The binder covers a patch of a bacterial UDP-N-acetylglucosamine kinase where a helix lies beside a β-strand, offering hydrophobic side chains, basic residues and an exposed backbone edge. The binder is a 126-residue nanobody, and residues are numbered sequentially along each chain rather than by an antibody scheme.

Target, possibly one domain of the enzyme: MSPNVYIVAGPNGAGKTTFAREFLPNYVKCLEFANADLIAEGISPFSPEQAAIRAGRLMIEQIHLLANRSSDFGFETTLAGKSYVRLLADLKSKDYRIYLYFL

Starting nanobody: QVQLQESGGGLVAAGGSLRLSCAASGNVSNIGATGWYRQAPGKERELVASILLGSETDYADSVKGRFTISRDNAKNTVYLAMASLKPEDTAVYYCAAFALESIGGNRPIGELDLYWGQGTQVTVSS

Predicted starting complex, target first:
């Protein structure tokens, strides 16, 4: 059975986190969720630039850990300004089904 | 469904140039990203260059300044212009595309599938 990844995409302020909090656990029964902005908010309100870079790295590490275990998970992104092509191709190589929700 | 056909590979002397083409057919309006990968014998496949629907591009460090990815929407074709070729660039080059297949309903959701071409050999001689 192929594992699933659920990507919630859209501009900041589009309601991505609100949608993900309702949809992932309740509709698709997915409790693993990675979000770099939430990680940065939890790490450092006094050094947002450094926290943003570290939070992004931590999110990618979490995704790889989950993918190596073939766990279902979700993450939220704007898809802007970054190429996710390498990450998405890696997930496909691990037999993931990739679902994309645009807000 | 998307089908991809590569062309333009061949044998070239070091310092030379080639242009690879990736012609897409089928549901081409659903393509959100197209990229070129390469695989040398005994090595893992690596992403060389990518181009998004909005024309944003990205390159592997090993090819920056030498390779250029571009798109011709009228021909549904993505190109990789390769200049200053080195023997290390010898590989099979694969075109790949991510395409979104709509899942029904009222929400803008879809499944993202990855499609591959058959590959084209590039050989750079010393």
């Amino acid at each position: 059975m192929s594992p699933n990844v659920y990507i919630v995409a859209g501009p900041n302020g589009a309601g991505k986190t609100t949608f993900a909090r309702e949809f992932l656990p309740n509709y698709v029964k997915c409790l693993e969720f990675a979000n770099a902005d939430l990680i940065a908010e939890g790490i450092s309100p006094f050094s947002p630039e450094q926290a943003a870079i570290r939070a992004g790295r931590l999110m990618i590490e979490q995704i790889h850990l989950l993918a190596n275990r073939s766990s279902d998970f979700g993450f939220e992104t704007t898809l802007a300004g970054k190429s996710y092509v390498r990450l998405l191709a890696d997930l496909k190589s691990k037999d993931y089904r990739i679902y994309l929700y645009f807000l | 469904q998307v089908q991809l056909q590569e062309s333009g590979g061949g044998l070239v002397a070091a310092g030379g140039s080639l242009r690879l083409s990736c012609a897409a057919s089928g549901n081409v309006s659903n393509i959100g990203a197209t990229g070129w990968y390469r695989q040398a014998p005994g090595k893992e496949r690596e992403l060389v260059a990518s181009i998004l629907l909005g024309s944003e591009t990205d390159y592997a460090d090993s090819v920056k300044g030498r390779f250029t990815i571009s798109r011709d929407n009228a021909k549904n074709t993505v190109y990789l212009a390769m200049a200053s070729l080195k023997p290390e660039d010898t590989a099979v080059y694969y075109c790949a595309a991510f395409a979104l297949e709509s899942i029904g309903g009222n929400r803008p959701i879809g499944e993202l599938d990855l499609y591959w071409g058959q590959g084209t050999q590039v050989t750079v001689s010393s």

All structures and binding outcomes here come from computational prediction, with nothing measured at the bench. Each round mutates the reference, the best design so far. Mutations are always in the binder.

## Round 1

The variant with Ser50 to Asp, Pro108 to Phe and Gly110 to Glu is predicted to bind worse than the reference. Asp50 still touches target Val85, Phe108 trades packing on target Phe102 for a backbone hydrogen bond, and Glu110 keeps its backbone bond to target Leu100 while reaching Phe102. Both new carboxylates lie against hydrophobic residues, which may be costly.

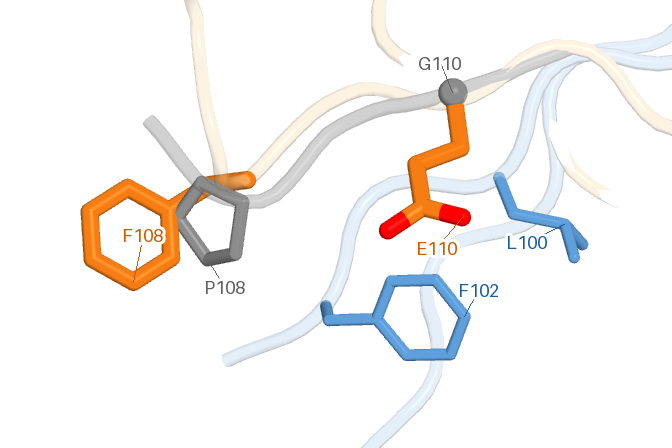
Gly110 to Glu and Pro108 to Phe by target Leu100 and Phe102, with old side chains gray, new ones orange and target residues blue. Throughout, dashed lines are the polar contacts of just the one model drawn; the text follows the consensus of the predictions, so the two can differ.

## Round 2

Leu100 to Thr with Ile109 to Leu looks like a large step backward in predicted binding. In the reference, binder Leu100 rests on target Leu100 and Phe102, and Ile109 on target Tyr101. The variant has no reliable pose. Threonine offers less hydrophobic surface and leucine lacks isoleucine's β-branch, so either could be responsible.

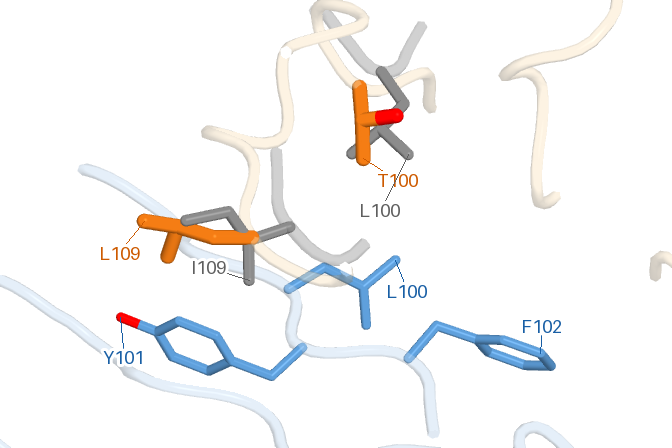
Ile109 to Leu and Leu100 to Thr near target Leu100, Tyr101 and Phe102.

## Round 3

Ser50 to Gly with Ile109 to Glu greatly weakens the modelled interaction, leaving its geometry uncertain. Glycine removes the side chain that meets target Val85, and glutamate puts a charge where isoleucine covers target Tyr101. Both plausibly cost packing.

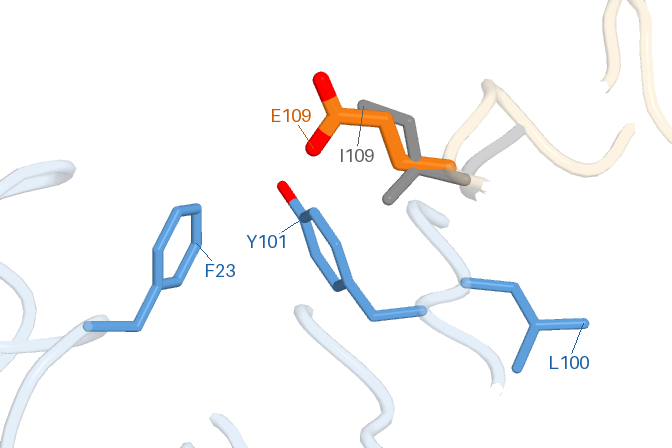
Ile109 to Glu near target Phe23, Leu100 and Tyr101.

## Round 4

With Leu100 to Ile, Arg107 to Pro and Leu114 to Phe, the binder is expected to grip worse. Ile100 and Phe114 keep their predecessors' partners. Pro107 packs on target Phe19 and Leu103, whereas arginine only grazes Leu103. Binder Phe98 loses target Lys92, but the contacts give no clear reason for the decline.

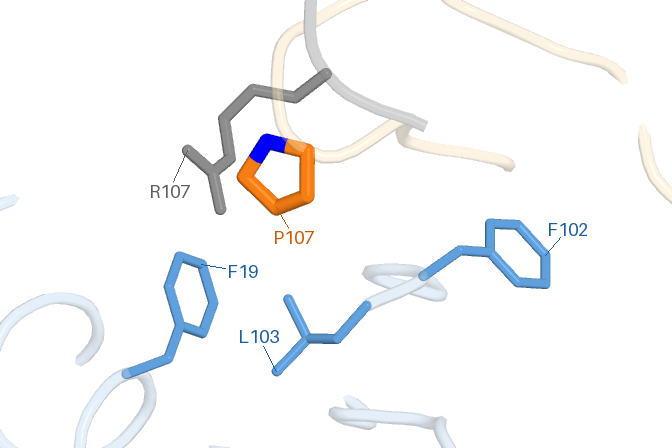
Arg107 to Pro near target Phe19, Phe102 and Leu103.

## Round 5

Glu56 to Gln, Asp58 to His and Gly110 to Ser together bring a large predicted loss in affinity, and no trustworthy pose. Neither CDR2 acid has a steady contact in the reference, while Gly110 bonds to the backbone of target Leu100. Removing negative charge opposite a basic surface may hurt, though Ser110 cannot be ruled out.

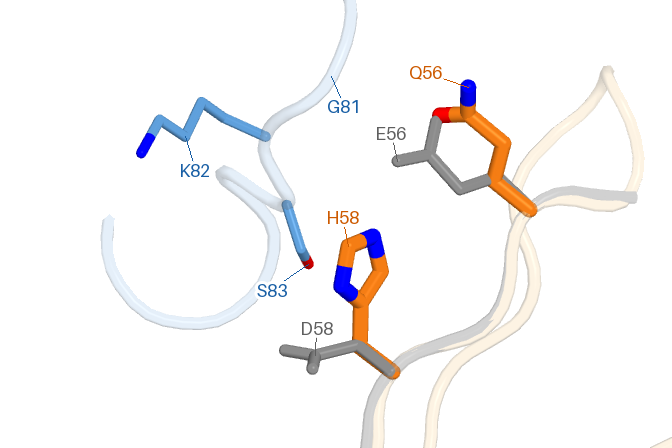
Asp58 to His and Glu56 to Gln, overlaid on the earlier design's pose, near target Gly81, Lys82 and Ser83.

## Round 6

Set against the reference, Ile109 to Trp with Leu114 to Glu gives worse computed binding. The complex cannot be placed with confidence. Tryptophan may be too bulky for isoleucine's place on target Tyr101, and glutamate may be a poor substitute for leucine's packing on target Ala89 and Lys92.

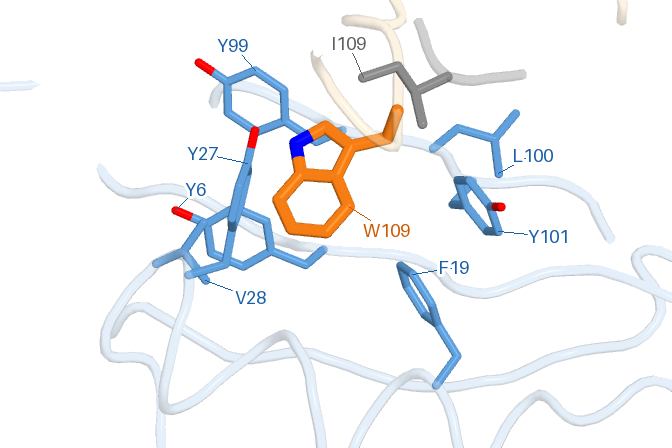
Ile109 to Trp among target residues including Phe19, Tyr99 and Tyr101.

## Round 7

The mutant carrying Asp58 to Ser, Arg107 to Glu and Ile109 to Asp looks like a major setback in the prediction, with no dependable pose. Positions 58 and 107 contribute little direct contact in the reference. Suspicion therefore falls on position 109, where an acid again replaces the hydrocarbon on target Tyr101.

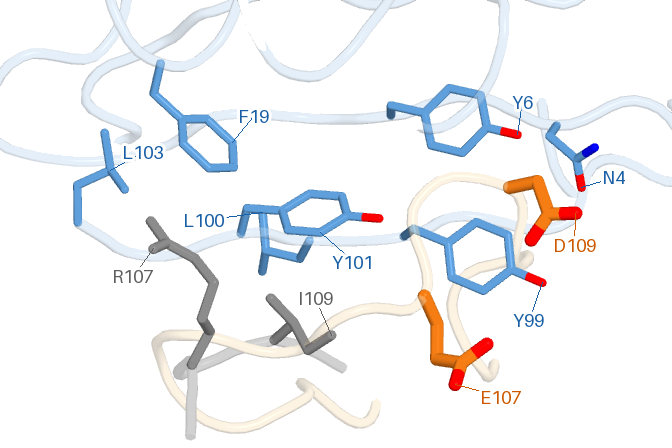
Ile109 to Asp and Arg107 to Glu, overlaid on the earlier design's pose, near target Phe19, Tyr101 and Leu103.

## Round 8

Ser102 to Trp, Pro108 to Arg and Ile109 to Val together strengthen the predicted interaction, and this variant becomes the reference. Trp102 packs on target Phe102, where serine has no steady contact. Arg108 exchanges proline's packing for a backbone hydrogen bond to the same residue, as Phe108 does in round 1. Val109 stays on target Tyr101. Aromatic packing, better strand pairing and a retained β-branch may all contribute.

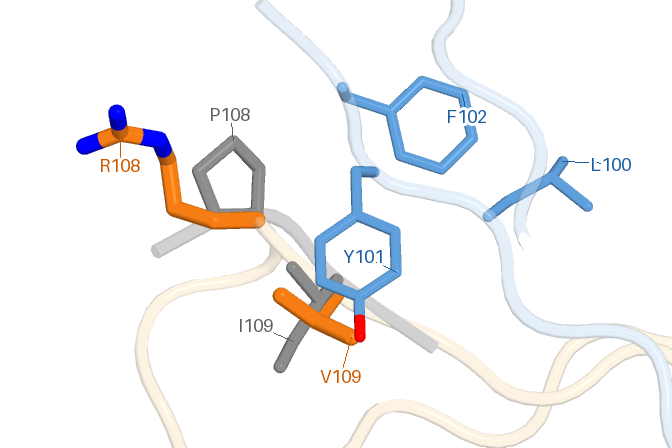
Pro108 to Arg and Ile109 to Val beside target Leu100, Tyr101 and Phe102.

## Round 9

With Val28 to Thr, Gly32 to Leu and Gly110 to Ala, the modelled grip is about the same, so none is carried forward. Neither CDR1 position engages the target steadily before or after. Ala110 preserves the backbone bond to target Leu100, suggesting there is room for a methyl group.

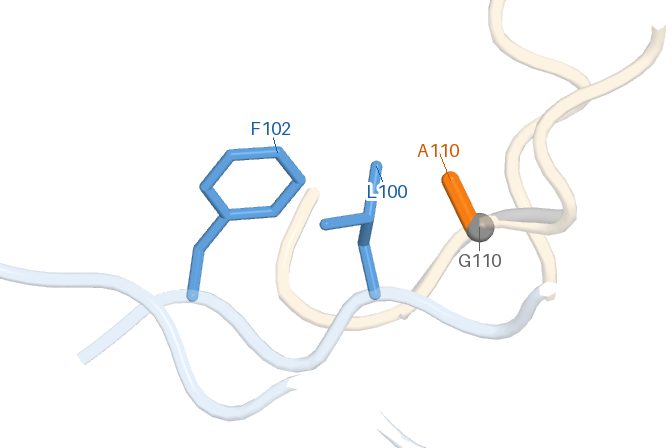
Gly110 to Ala near target Leu100 and Phe102.

## Round 10

Leu52 to Gly, Gly105 to Pro and Gly110 to Ala yield a predicted gain in affinity, and all three enter the reference. Gly52 gives up a marginal contact with target Val85, position 105 remains without a steady partner, and Ala110 keeps its backbone bond. Binder Ser50 gains Val85 and Glu56 gains target Gly81 and Lys82, while Asp58 loses Lys82 and Asp113 its salt bridge to target Lys92. Removing leucine may let CDR2 settle differently, and proline may stiffen CDR3.

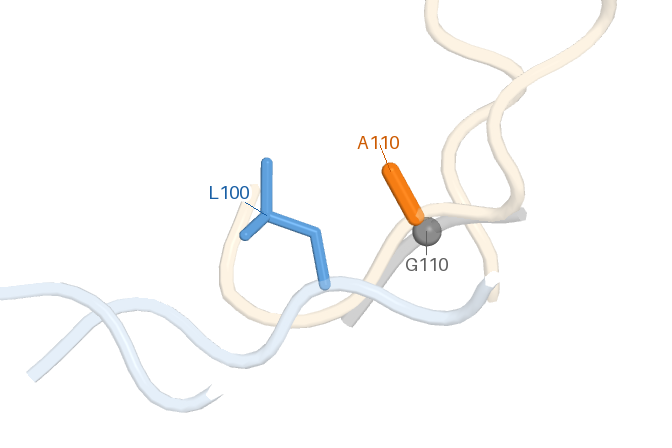
Gly110 to Ala beside target Leu100.

## Round 11

The variant with Phe98 to Leu, Ile103 to Thr and Ala110 to Phe is predicted to bind far worse. Phe98 spans target Val85, Leu88, Ala89 and Lys92, but leucine reaches only Leu88. Thr103 scarcely meets target Tyr99, which isoleucine packs against. Phe110 adds packing on target Leu100, yet binder Trp102 loses target Phe102. Thinner hydrophobic coverage probably explains the drop.

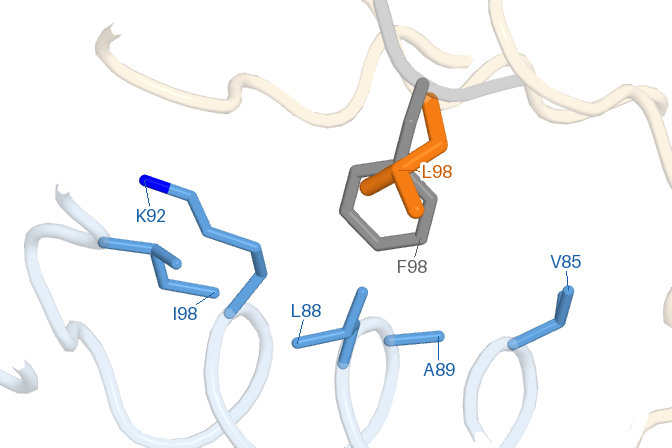
Phe98 to Leu facing target Val85, Leu88, Ala89, Lys92 and Ile98.

## Round 12

Leu100 to Gln with Leu112 to Gln looks like a long step backward for computed binding, and no convincing pose emerges. Binder Leu100 only brushes the target in the reference, but Leu112 packs on target Ile98 and Leu100 and bonds to the backbone of Ile98. Polar amides probably suit this greasy surface poorly.

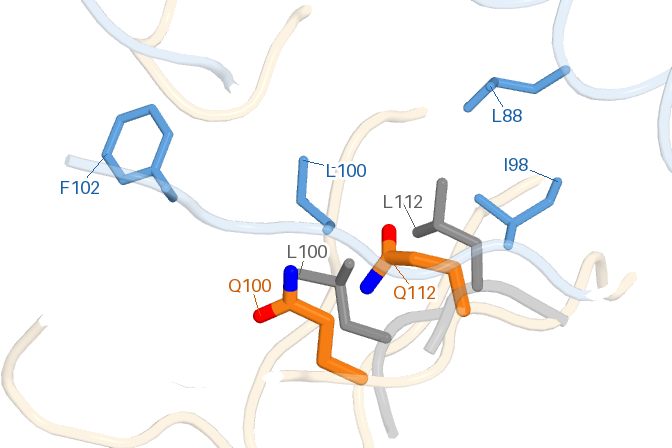
Leu112 to Gln and Leu100 to Gln near target Leu88, Ile98, Leu100 and Phe102.

## Round 13

Leu53 to Met with Ile103 to Leu leaves the predicted interaction essentially unchanged, and the reference stands. Position 53 has no steady contact in either form. Leu103 packs on target Tyr99 as isoleucine does, suggesting that hydrophobic bulk matters more here than branching.

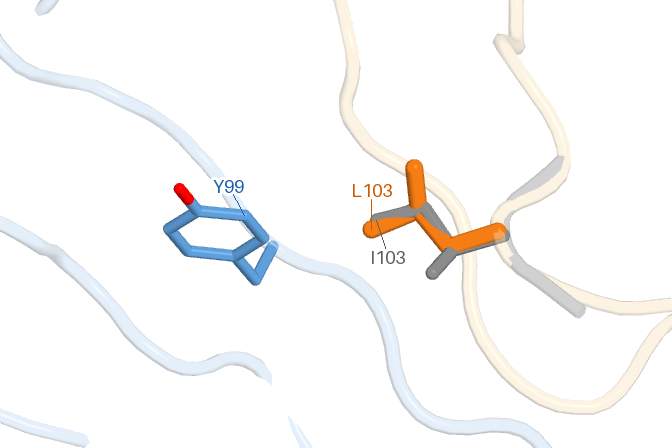
Ile103 to Leu against target Tyr99.

## Round 14

With Ser50 to Leu and Trp102 to Gly, the expected grip is much worse. Leu50 extends serine's contact with target Val85 to Arg86 and Ala89, but binder Phe98 loses target Leu88 and Leu114 loses Ala89. Gly102 abandons target Phe102. The missing indole and crowding at the helix are both plausible causes.

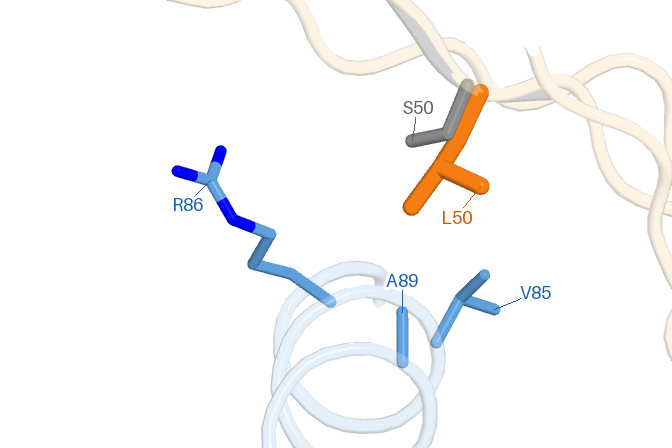
Ser50 to Leu near target Val85, Arg86 and Ala89, with the old binder overlaid on the new pose.

## Round 15

Arg108 to Leu, Glu111 to Tyr and Asp113 to Tyr produce a loss in modelled affinity. Leu108 keeps the backbone bond to target Phe102, and position 113 still only skims target Lys92. Tyr111 retains packing on target Tyr99 and hydrogen-bonds to Lys92, but merely rests against target Arg97, with which glutamate forms a salt bridge. Losing that charge pair is a likely cost.

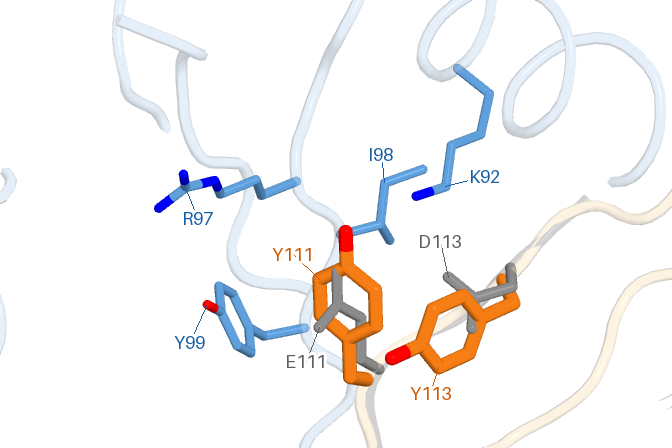
Glu111 to Tyr and Asp113 to Tyr near target Lys92, Arg97, Ile98 and Tyr99.

## Round 16

The variant with Gly32 to Leu and Leu114 to Ile is predicted to bind better and becomes the reference. Leu32 packs on target Leu79 and Tyr84, where glycine has no steady contact. Ile114 keeps target Lys92 but releases Ala89, and binder Asp113 regains its salt bridge to Lys92. Leu32 finds no steady partner in round 9, so its contribution may depend on the other mutations now present.

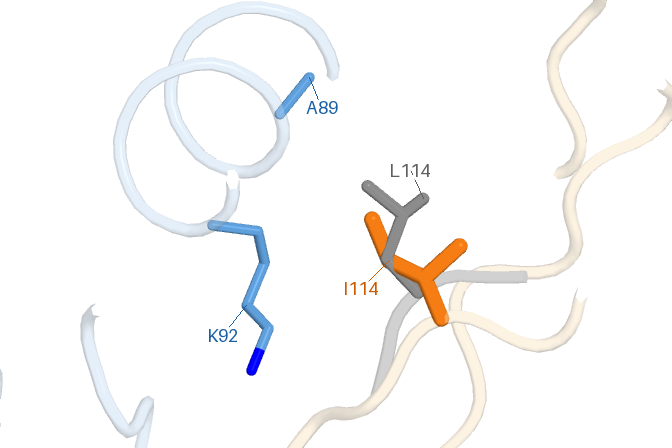
Leu114 to Ile near target Ala89 and Lys92.

## The final design

The round 16 design is the best overall, with a confidently modelled interface and far better predicted binding than the start. It carries Leu32, Gly52, Trp102, Pro105, Arg108, Val109, Ala110 and Ile114.

Final nanobody: QVQLQESGGGLVAAGGSLRLSCAASGNVSNILATGWYRQAPGKERELVASIGLGSETDYADSVKGRFTISRDNAKNTVYLAMASLKPEDTAVYYCAAFALEWIGPNRRVAELDIYWGQGTQVTVSS

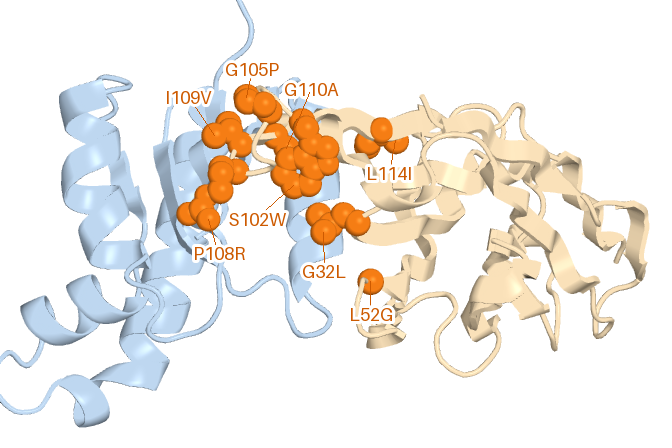
The whole final complex, with the target pale blue, the binder pale orange and side chains that differ from the start as orange spheres.

## What this target wants

The predictions favor a CDR3 that pairs with the target's strand, with binder positions 108, 110 and 112 bonding to the backbone of target Phe102, Leu100 and Ile98. Around that pairing they favor tryptophan at 102, a compact β-branched residue at 109, a small one at 110, and aliphatic side chains at 100, 103 and 112.

Along the helix and its neighboring loop, the preferred binder has phenylalanine at 98, leucine at 32, serine at 50 and an aliphatic residue at 114. Binder Asp58, Glu111 and Asp113 pair with target Arg86, Arg97 and Lys92, respectively.

Because mutations come in groups, each preference is an inference. The predictions argue against acids or large rings at 109, polar residues at 100 and 112, smaller side chains at 98 and 102, and removing the acids that face the target's basic residues.